The target is a peptide-methionine (R)-S-oxide reductase from Bacteroidota, an enzyme that repairs oxidised methionine in proteins. The sequence used here may be a single domain of it.

Target sequence: MKFIAMLLALSSLQMCSQVKQPTNSQKMENSTAKNNPYYSRTDRTKLNVPNTEWKKILSPEVYAIAREADTERPFTGKYNEFDELGEYYCTVCGNHLFRSDSKFSSTCGWPSFFEADKEGVAYHRDSSHGMERIEVVCKRCDSHLGHVFNDGPPPTGMRYCMNSVSLDFVGDSEK

Starting design, a 67-residue minibinder: QRKERAREIIKKLKENPSLIPLVKMIFGIEGPAEIAKLSDSEFLDKAIEALVENPELLELAEGVVSQ

Co-folded model of the target and the binder:
């Protein structure tokens, strides 16, 4: 039971207002900053932190996907069917990547966007697995986010197919 | 210098046409997107000017063809 689910359970017993604690919808997140000194939603300065350091800071799942370019299993990601309004930041470093307004439903099994923050992402050729694709990485920390394709909807025609594990959402009601 | 770099990109695309769709994607991202919709032959003819005039586009396209 995650902390918010525990708050819901605790709310049935301690509710009374004594549960002041942050919920997933309440912004917080100084807890991310406490465990990761490089995380910042306002400082976009390029990071050059080695993977040996990231391995100490990031959970194994985040590390495998963001730093070793593993891919989360389709249809399992937190943001795959997620439609709340807000902003998406890099899980690793906090750099801004996408707005919810560009998010759309696709059948690929991963969250999809038709437009990225131009200052948030960078692109590399990816020839792995016998395919030619364009990898999308975080421009600040070089973490793997996913891939982009040209089969997306108007206005851009692009489909940024992203791993939910690489994204950190902040809702508009929490700003 | 930029013109020579742009010509080298076009040369590499002619040598490896499987990369043309990837570079067209770069044009769709960084612009001008309308050139990306042309046939491969017309795209290759028109891409040099766009590459010379847009350093970010040039750098991205170089990255794709250089691997």
């Amino acid at each position: 039971m995650k902390f918010i689910a525990m708050l819901l359970a605790l709310s049935s017993l301690q509710m009374c207002s004594q549960v002041k604690q942050p919920t997933n919808s309440q912004k917080m997140e100084n807890s991310t900053a406490k465990n990761n000194p490089y995380y910042s939603r306002t400082d976009r300065t390029k990071l050059n932190v080695p993977n040996t350091e990231w391995k100490k800071i990031l959970s194994p799942e985040v590390y495998a996907i963001a730093r070793e370019a593993d891919t989360e299993r389709p249809f399992t990601g937190k943001y795959n069917e997620f439609d709340e309004l807000g902003e998406y930041y890099c899980t690793v470093c906090g750099n801004h990547l996408f707005r919810s307004d560009s998010k759309f439903s696709s059948t690929c099994g991963w969250p999809s966007f038709f437009e990225a923050d131009k200052e948030g992402v960078a692109y590399h050729r990816d020839s792995s697995h016998g395919m030619e694709r364009i990898e999308v990485v975080c421009k600040r920390c070089d973490s793997h986010l996913g891939h982009v394709f040209n089969d997306g909807p108007p206005p851009t025609g692009m489909r940024y197919c992203m791993n939910s594990v690489s994204l950190d959402f902040v809702g508009d009601s929490e700003k | 210098q930029r013109k020579e770099r742009a010509r080298e990109i076009i040369k590499k695309l002619k040598e490896n046409p499987s990369l043309i769709p990837l570079v067209k994607m770069i044009f769709g991202i960084e612009g001008p997107a309308e050139i990306a919709k042309l046939s491969d032959s017309e795209f290759l003819d028109k891409a040099i000017e766009a590459l010379v005039e847009n350093p970010e586009l040039l750098e991205l396209a170089e990255g794709v063809v250089s691997q």

The site is a group of target strands, carrying Y123, H124, R125, R133, I134, V148, F149 and Y160, edged by loops that carry K118, E132, K139, N150 and M158. The starting binder meets it mainly with helix 2 (L19, L22, M25, I29, E30), helix 5 (L60, V64) and the terminal Q67. Residues numbered above 100 always belong to the target, and the rest to the binder.

All structures and outcomes here are computed predictions about the interface, not measurements. Each step makes substitutions in the incumbent, the best design so far, and is judged against it.

When introduced into the starting binder, L22→Y/M25→R/E30→A is predicted to impair binding severely. Before the change, L22 lies against target R125, E132, R133 and I134, M25 rests on F149, N150 and M158, and E30 forms a salt bridge with K118. The variant has no reliable placement, so its contacts are unknown. A bulky ring and a charge on a largely nonpolar helix face are plausible causes, but the substitutions cannot be separated. The starting design remains the incumbent.

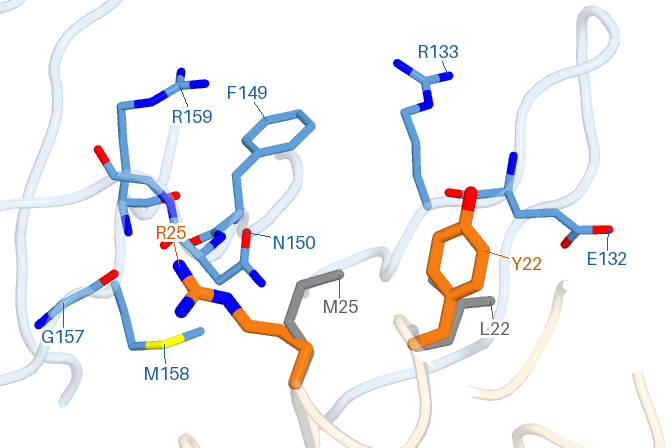
L22→Y/M25→R overlaid on the earlier pose near target E132, R133, F149, N150 and M158, with old side chains gray, new ones orange and target residues blue. Throughout, dashed lines are the polar contacts of just the one model drawn; the description keeps to bonds found in a majority of the models.

For the M25→L/V64→I variant, predicted binding improves. L25 keeps the methionine's partners and adds target V148. On helix 5, I64 retains the backbone hydrogen bond and side-chain contact with R125, and now also reaches I134. Binder I26 settles against Y123 and I134, and I29 against V148. Fuller nonpolar packing probably explains the gain. Both substitutions enter the incumbent.

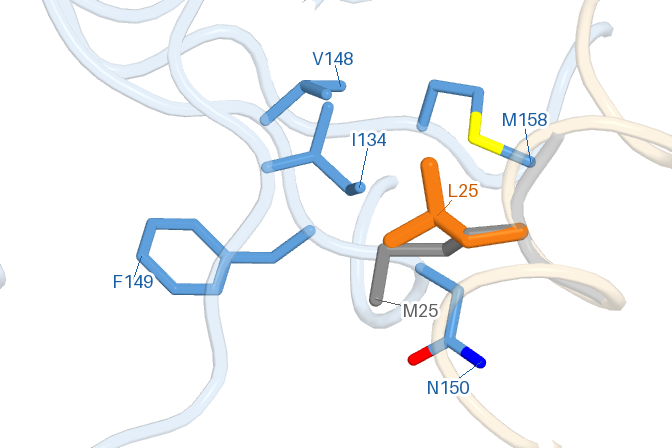
M25→L beside target I134, V148, F149, N150 and M158.

The next step is E56→S/Q67→D, which leaves modelled binding about the same. Serine at position 56 of helix 5 gives up a salt bridge with target K118. At the terminus, D67 only grazes the R125 that glutamine rests against, despite its opposite charge, and the backbone hydrogen bond from I64 to R125 disappears. These polar links appear dispensable here. The incumbent stays.

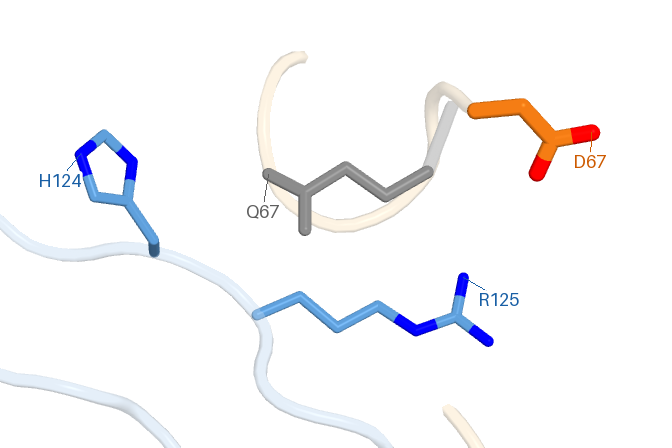
Q67→D beside target H124 and R125.

S18→G/L22→Y makes predicted binding much weaker. Position 18 has no lasting target contact with either residue. The binder adopts another pose, in which Y22 has left E132 and R133 and lies against I134, F149, N150 and M158. The ring may not fit the space leucine fills, though glycine could also loosen helix 2. Neither substitution is kept.

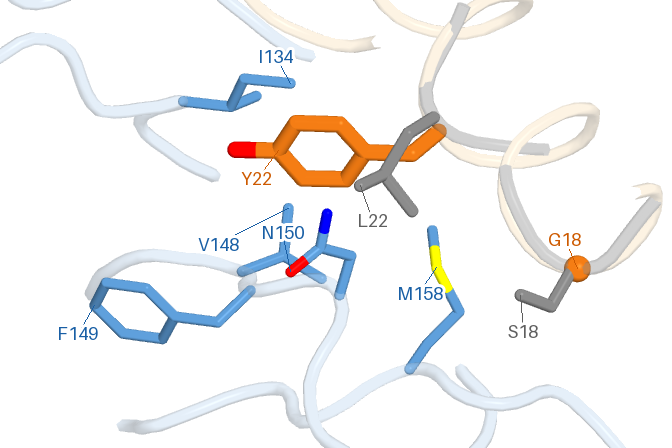
S18→G/L22→Y near target I134, F149, N150 and M158, with the old binder superimposed on the new pose.

Under L25→E/E30→K, interaction with the target is expected to be strongly disfavoured. The prediction finds no dependable way to dock this variant. Glutamate puts a charge where leucine covers V148, F149, N150 and M158, and burying a charge without a partner is costly. Lysine at 30 would meanwhile turn the attraction to K118 into repulsion. Either could contribute, and the incumbent is unchanged.

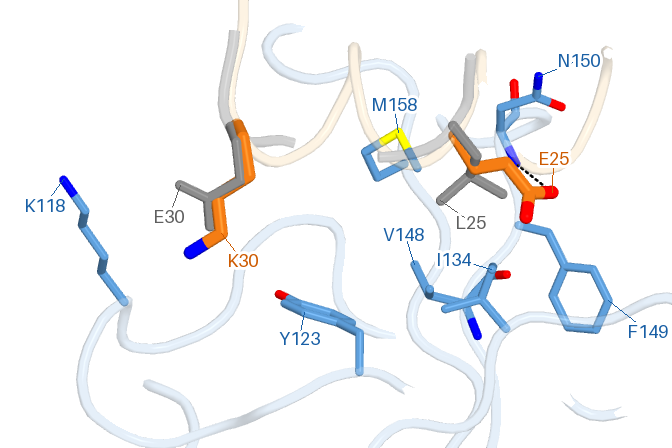
L25→E/E30→K near target K118, Y123, V148, F149 and M158.

For E30→R/E56→F, the computed result is a large setback. Both glutamates pair with target K118 in the incumbent. In the variant the binder sits differently, with R30 hydrogen-bonded to the backbone of T156 and F56 leaning on that same residue. Removing both acids while bringing in a positive charge may push this edge away from K118. The pair is dropped.

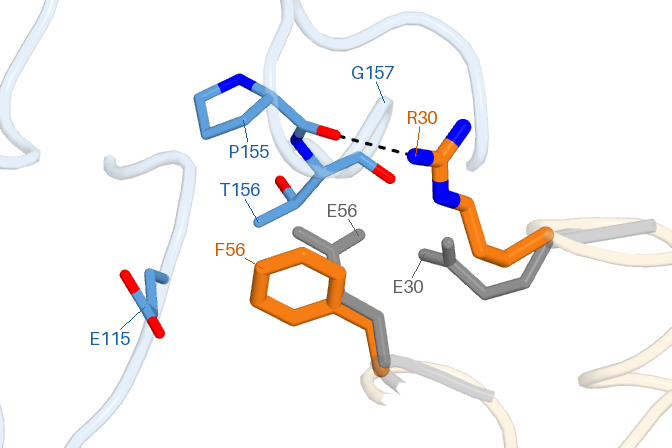
E30→R/E56→F near target E115, P155, T156 and G157, with the old binder superimposed on the new pose.

Introducing E30→M/L60→Q has little effect on predicted binding. M30 loses the K118 salt bridge and finds no regular partner. Q60 trades leucine's packing against Y123 for a hydrogen bond to that residue's backbone. Binder E56 gains a salt bridge with K139, while I64 loses its hold on R125. Gains and losses may cancel, and the bridge from position 30 is evidently not essential. The incumbent stands.

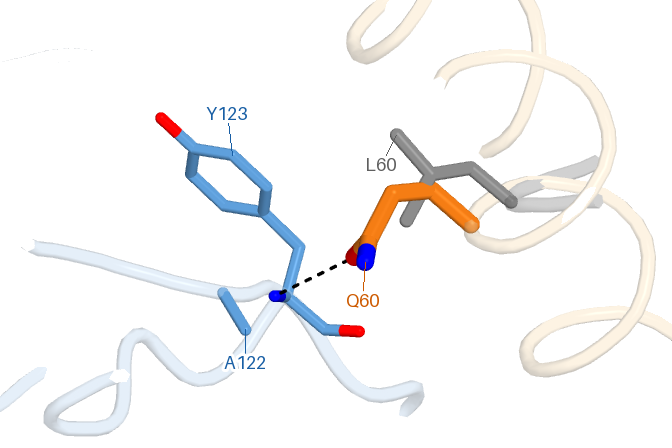
L60→Q beside target A122 and Y123.

With L22→A/I29→W, modelled binding deteriorates sharply. No trustworthy pose emerges. Alanine is too short to cover E132, R133 and I134 as leucine does, and tryptophan is far larger than the isoleucine lodged among Y123, V148 and M158. A gap at one position and crowding at the other are reasonable guesses. Neither substitution carries forward.

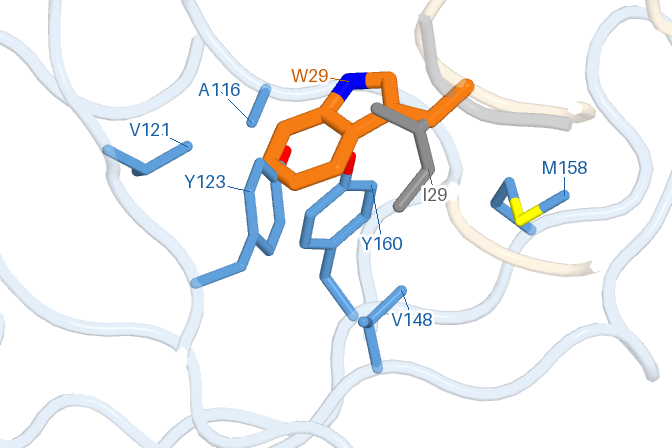
I29→W overlaid on the earlier pose among target Y123, V148, M158 and Y160.

Next comes S18→Y/L19→Q/Q67→N, which is predicted to hurt binding badly. Position 18 still stays clear of the target. L19 and Q67 both lean on R125 in the incumbent, whereas Q19 only brushes it and N67 only skims H124 and R125. Binder I26 also loses Y123, and I29 loses V148. Since shortening residue 67 is tolerated in the earlier aspartate variant, suspicion falls more on the loss of a nonpolar side chain at 19, though that is not isolated. The incumbent is retained.

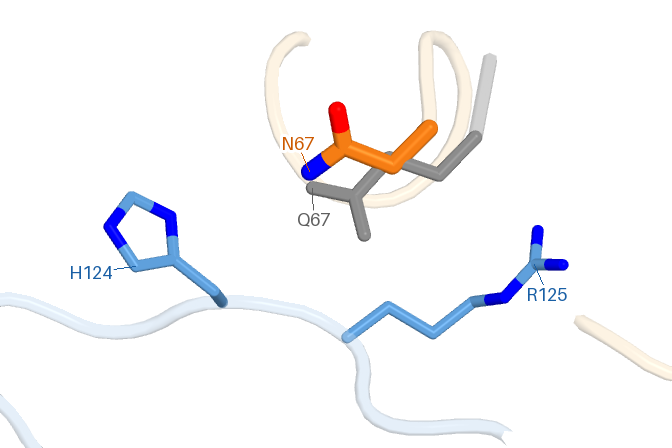
Q67→N beside target H124 and R125.

L25→V/L60→D makes binding stronger in the prediction. The smaller V25 keeps N150 and picks up I134, but lets go of V148, F149 and M158. D60 has only a glancing contact with Y123. Binder I64 gains H124 and loses its backbone hydrogen bond to R125. With so much packing surrendered, the contacts do not explain the improvement. This variant becomes the incumbent.

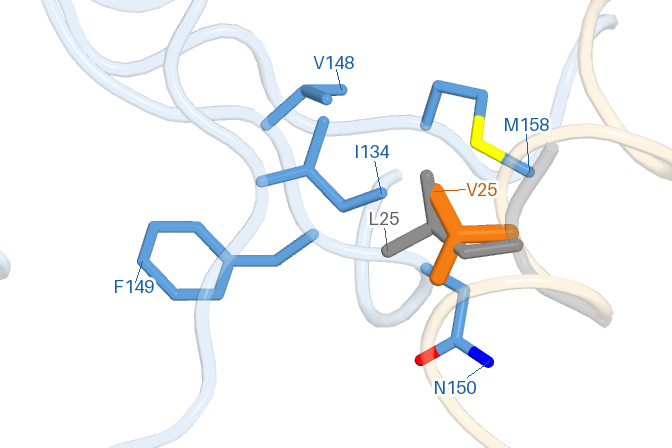
L25→V beside target I134, V148, F149, N150 and M158.

Under L19→W/V25→M, the modelled interaction is favoured. W19 lies against target R125 as leucine does, and a broad aromatic ring generally suits arginine's flat, charged end. Methionine, the original residue at 25, holds I134 and N150 and extends to V148 and F149. Binder D60 and I64 now both press on Y123, and G63 forms a backbone-to-backbone hydrogen bond with R125, although I29 loses V148. Better coverage probably helps, and both substitutions are carried forward.

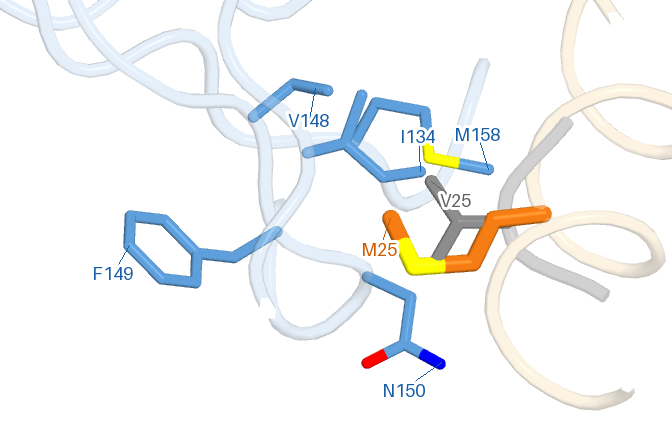
V25→M beside target I134, V148, F149, N150 and M158.

The computed verdict on G28→E/E30→D/P32→Y is an improvement. Glycine at 28 scarcely reaches target M158, while glutamate supplies a side chain that rests against it and is also better suited to a helix. D30 gives up faint contacts with K118 and Y123, and loop position 32 has no consistent contact before or after. Binder Q67 gains H124, and G63 loses its hydrogen bond. E28 is the most visible explanation, but all three substitutions join the incumbent together.

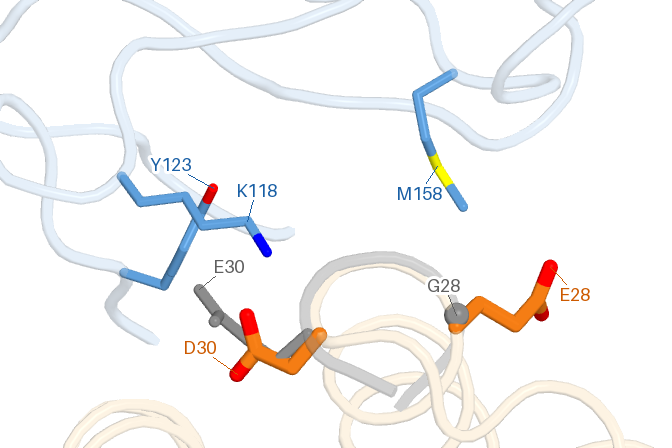
G28→E/E30→D near target K118, Y123 and M158.

In this binder, I26→F/E56→D/I64→F is expected to impair binding greatly. The variant cannot be placed with any certainty. In the incumbent, I26 and I64 share target Y123 and I134, and I64 also contacts H124 and R125, with its backbone hydrogen bond restored. Two phenyl rings probably overfill this shared space. E56 has only a marginal contact with K118, making its shortening a less likely cause. The substitutions are discarded.

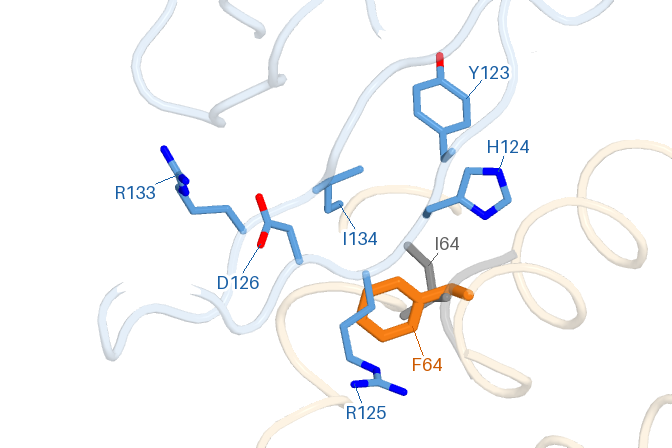
I64→F overlaid on the earlier pose near target Y123, H124, R125, R133 and I134.

For the L22→F/E28→M/G63→K variant, predicted binding falls steeply. F22 keeps E132, R133 and I134 but loses R125. M28 contacts M158 as glutamate does, and K63 rests on H124, which glycine only skirts. Binder I26 loses I134 and Q67 loses H124, while M25 picks up V148. The ring at 22 may wedge its neighbours away, which would fit the tyrosine variants, but the lysine could also interfere. The incumbent does not change.

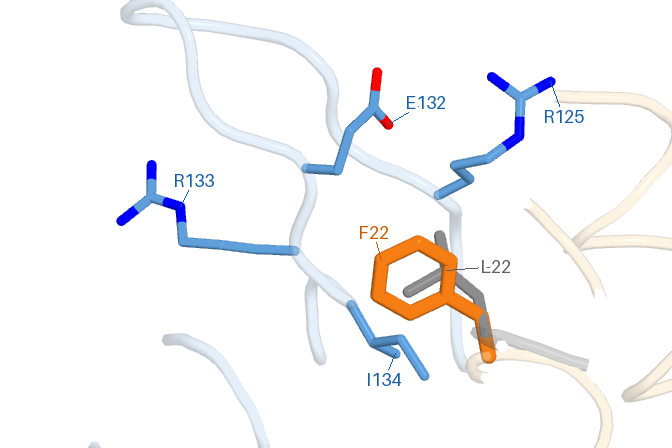
L22→F beside target R125, E132, R133 and I134.

Another step tries W19→N/I26→Y, and it hurts modelled binding considerably. The binder shifts to a different pose. N19 leaves R125 and is just within reach of N150, while Y26 keeps I134 but exchanges Y123 for R125. A small polar residue probably cannot replace tryptophan's surface, and the ring at 26 may be too large for the isoleucine's place. Neither is adopted.

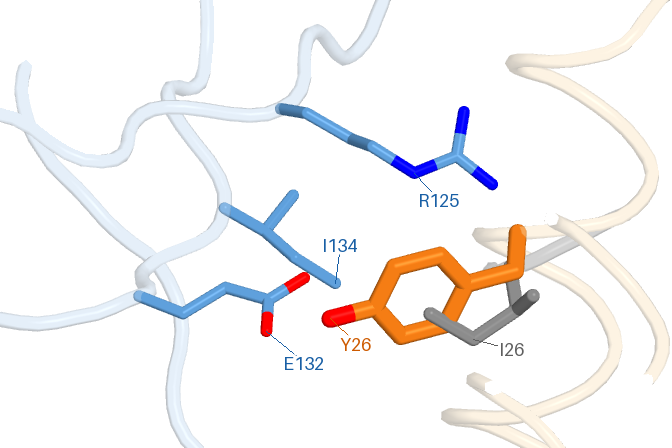
I26→Y near target R125, E132 and I134, with the old binder superimposed on the new pose.

W19→Y/I64→V makes computed binding far weaker. Y19 contacts N150 instead of R125, V64 has none of isoleucine's contacts with Y123, H124, R125 and I134, and binder L22 loses R133. M25 gains V148. Valine does reach R125 in the starting design, so its failure to do so here probably reflects the combination, which shrinks two side chains around that arginine at once. The incumbent is kept.

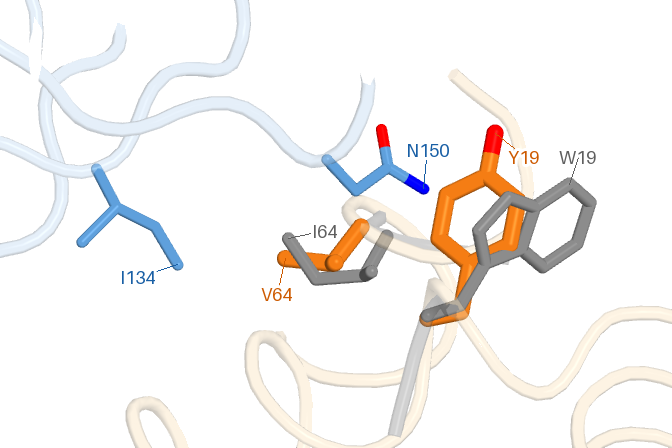
W19→Y/I64→V near target I134 and N150, with the old binder superimposed on the new pose.

The best design overall is the one produced by G28→E/E30→D/P32→Y. It differs from the start by L19→W/G28→E/E30→D/P32→Y/L60→D/V64→I, with position 25 back at methionine. It is predicted to bind far better than the starting design, with a confidently modelled interface.

Final design: QRKERAREIIKKLKENPSWIPLVKMIFEIDGYAEIAKLSDSEFLDKAIEALVENPELLEDAEGIVSQ

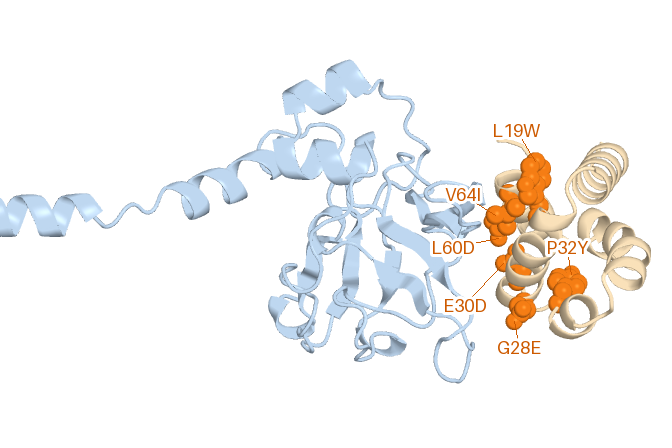
The whole final complex, with the target pale blue, the binder pale orange and side chains that differ from the start as orange spheres.

Against this target, the predictions favour a mostly nonpolar face on helix 2, supported by helix 5. Medium aliphatic side chains carry its centre: leucine at 22 against target R125 and E132 to I134, isoleucine at 26 against Y123 and I134, and isoleucine at 29 against Y123 and M158. Isoleucine at 64 spans Y123 to R125 and I134, with a backbone hydrogen bond to R125. Position 19 suits a large hydrophobic residue over R125, with tryptophan in the best design. Position 25 accepts methionine, leucine or valine near I134, F149 and N150. At the rim, glutamate at 28 covers M158, position 60 tolerates polar residues beside Y123, and Q67 rests on H124 and R125.

The predictions argue against aromatic rings at 22, 26, 29 or 64, a charge at 25, and glutamine or asparagine at 19. Either salt bridge to K118 can be spared, but variants with a positive charge at 30 fare badly. Every step combines substitutions, so these preferences are inferred from patterns across variants.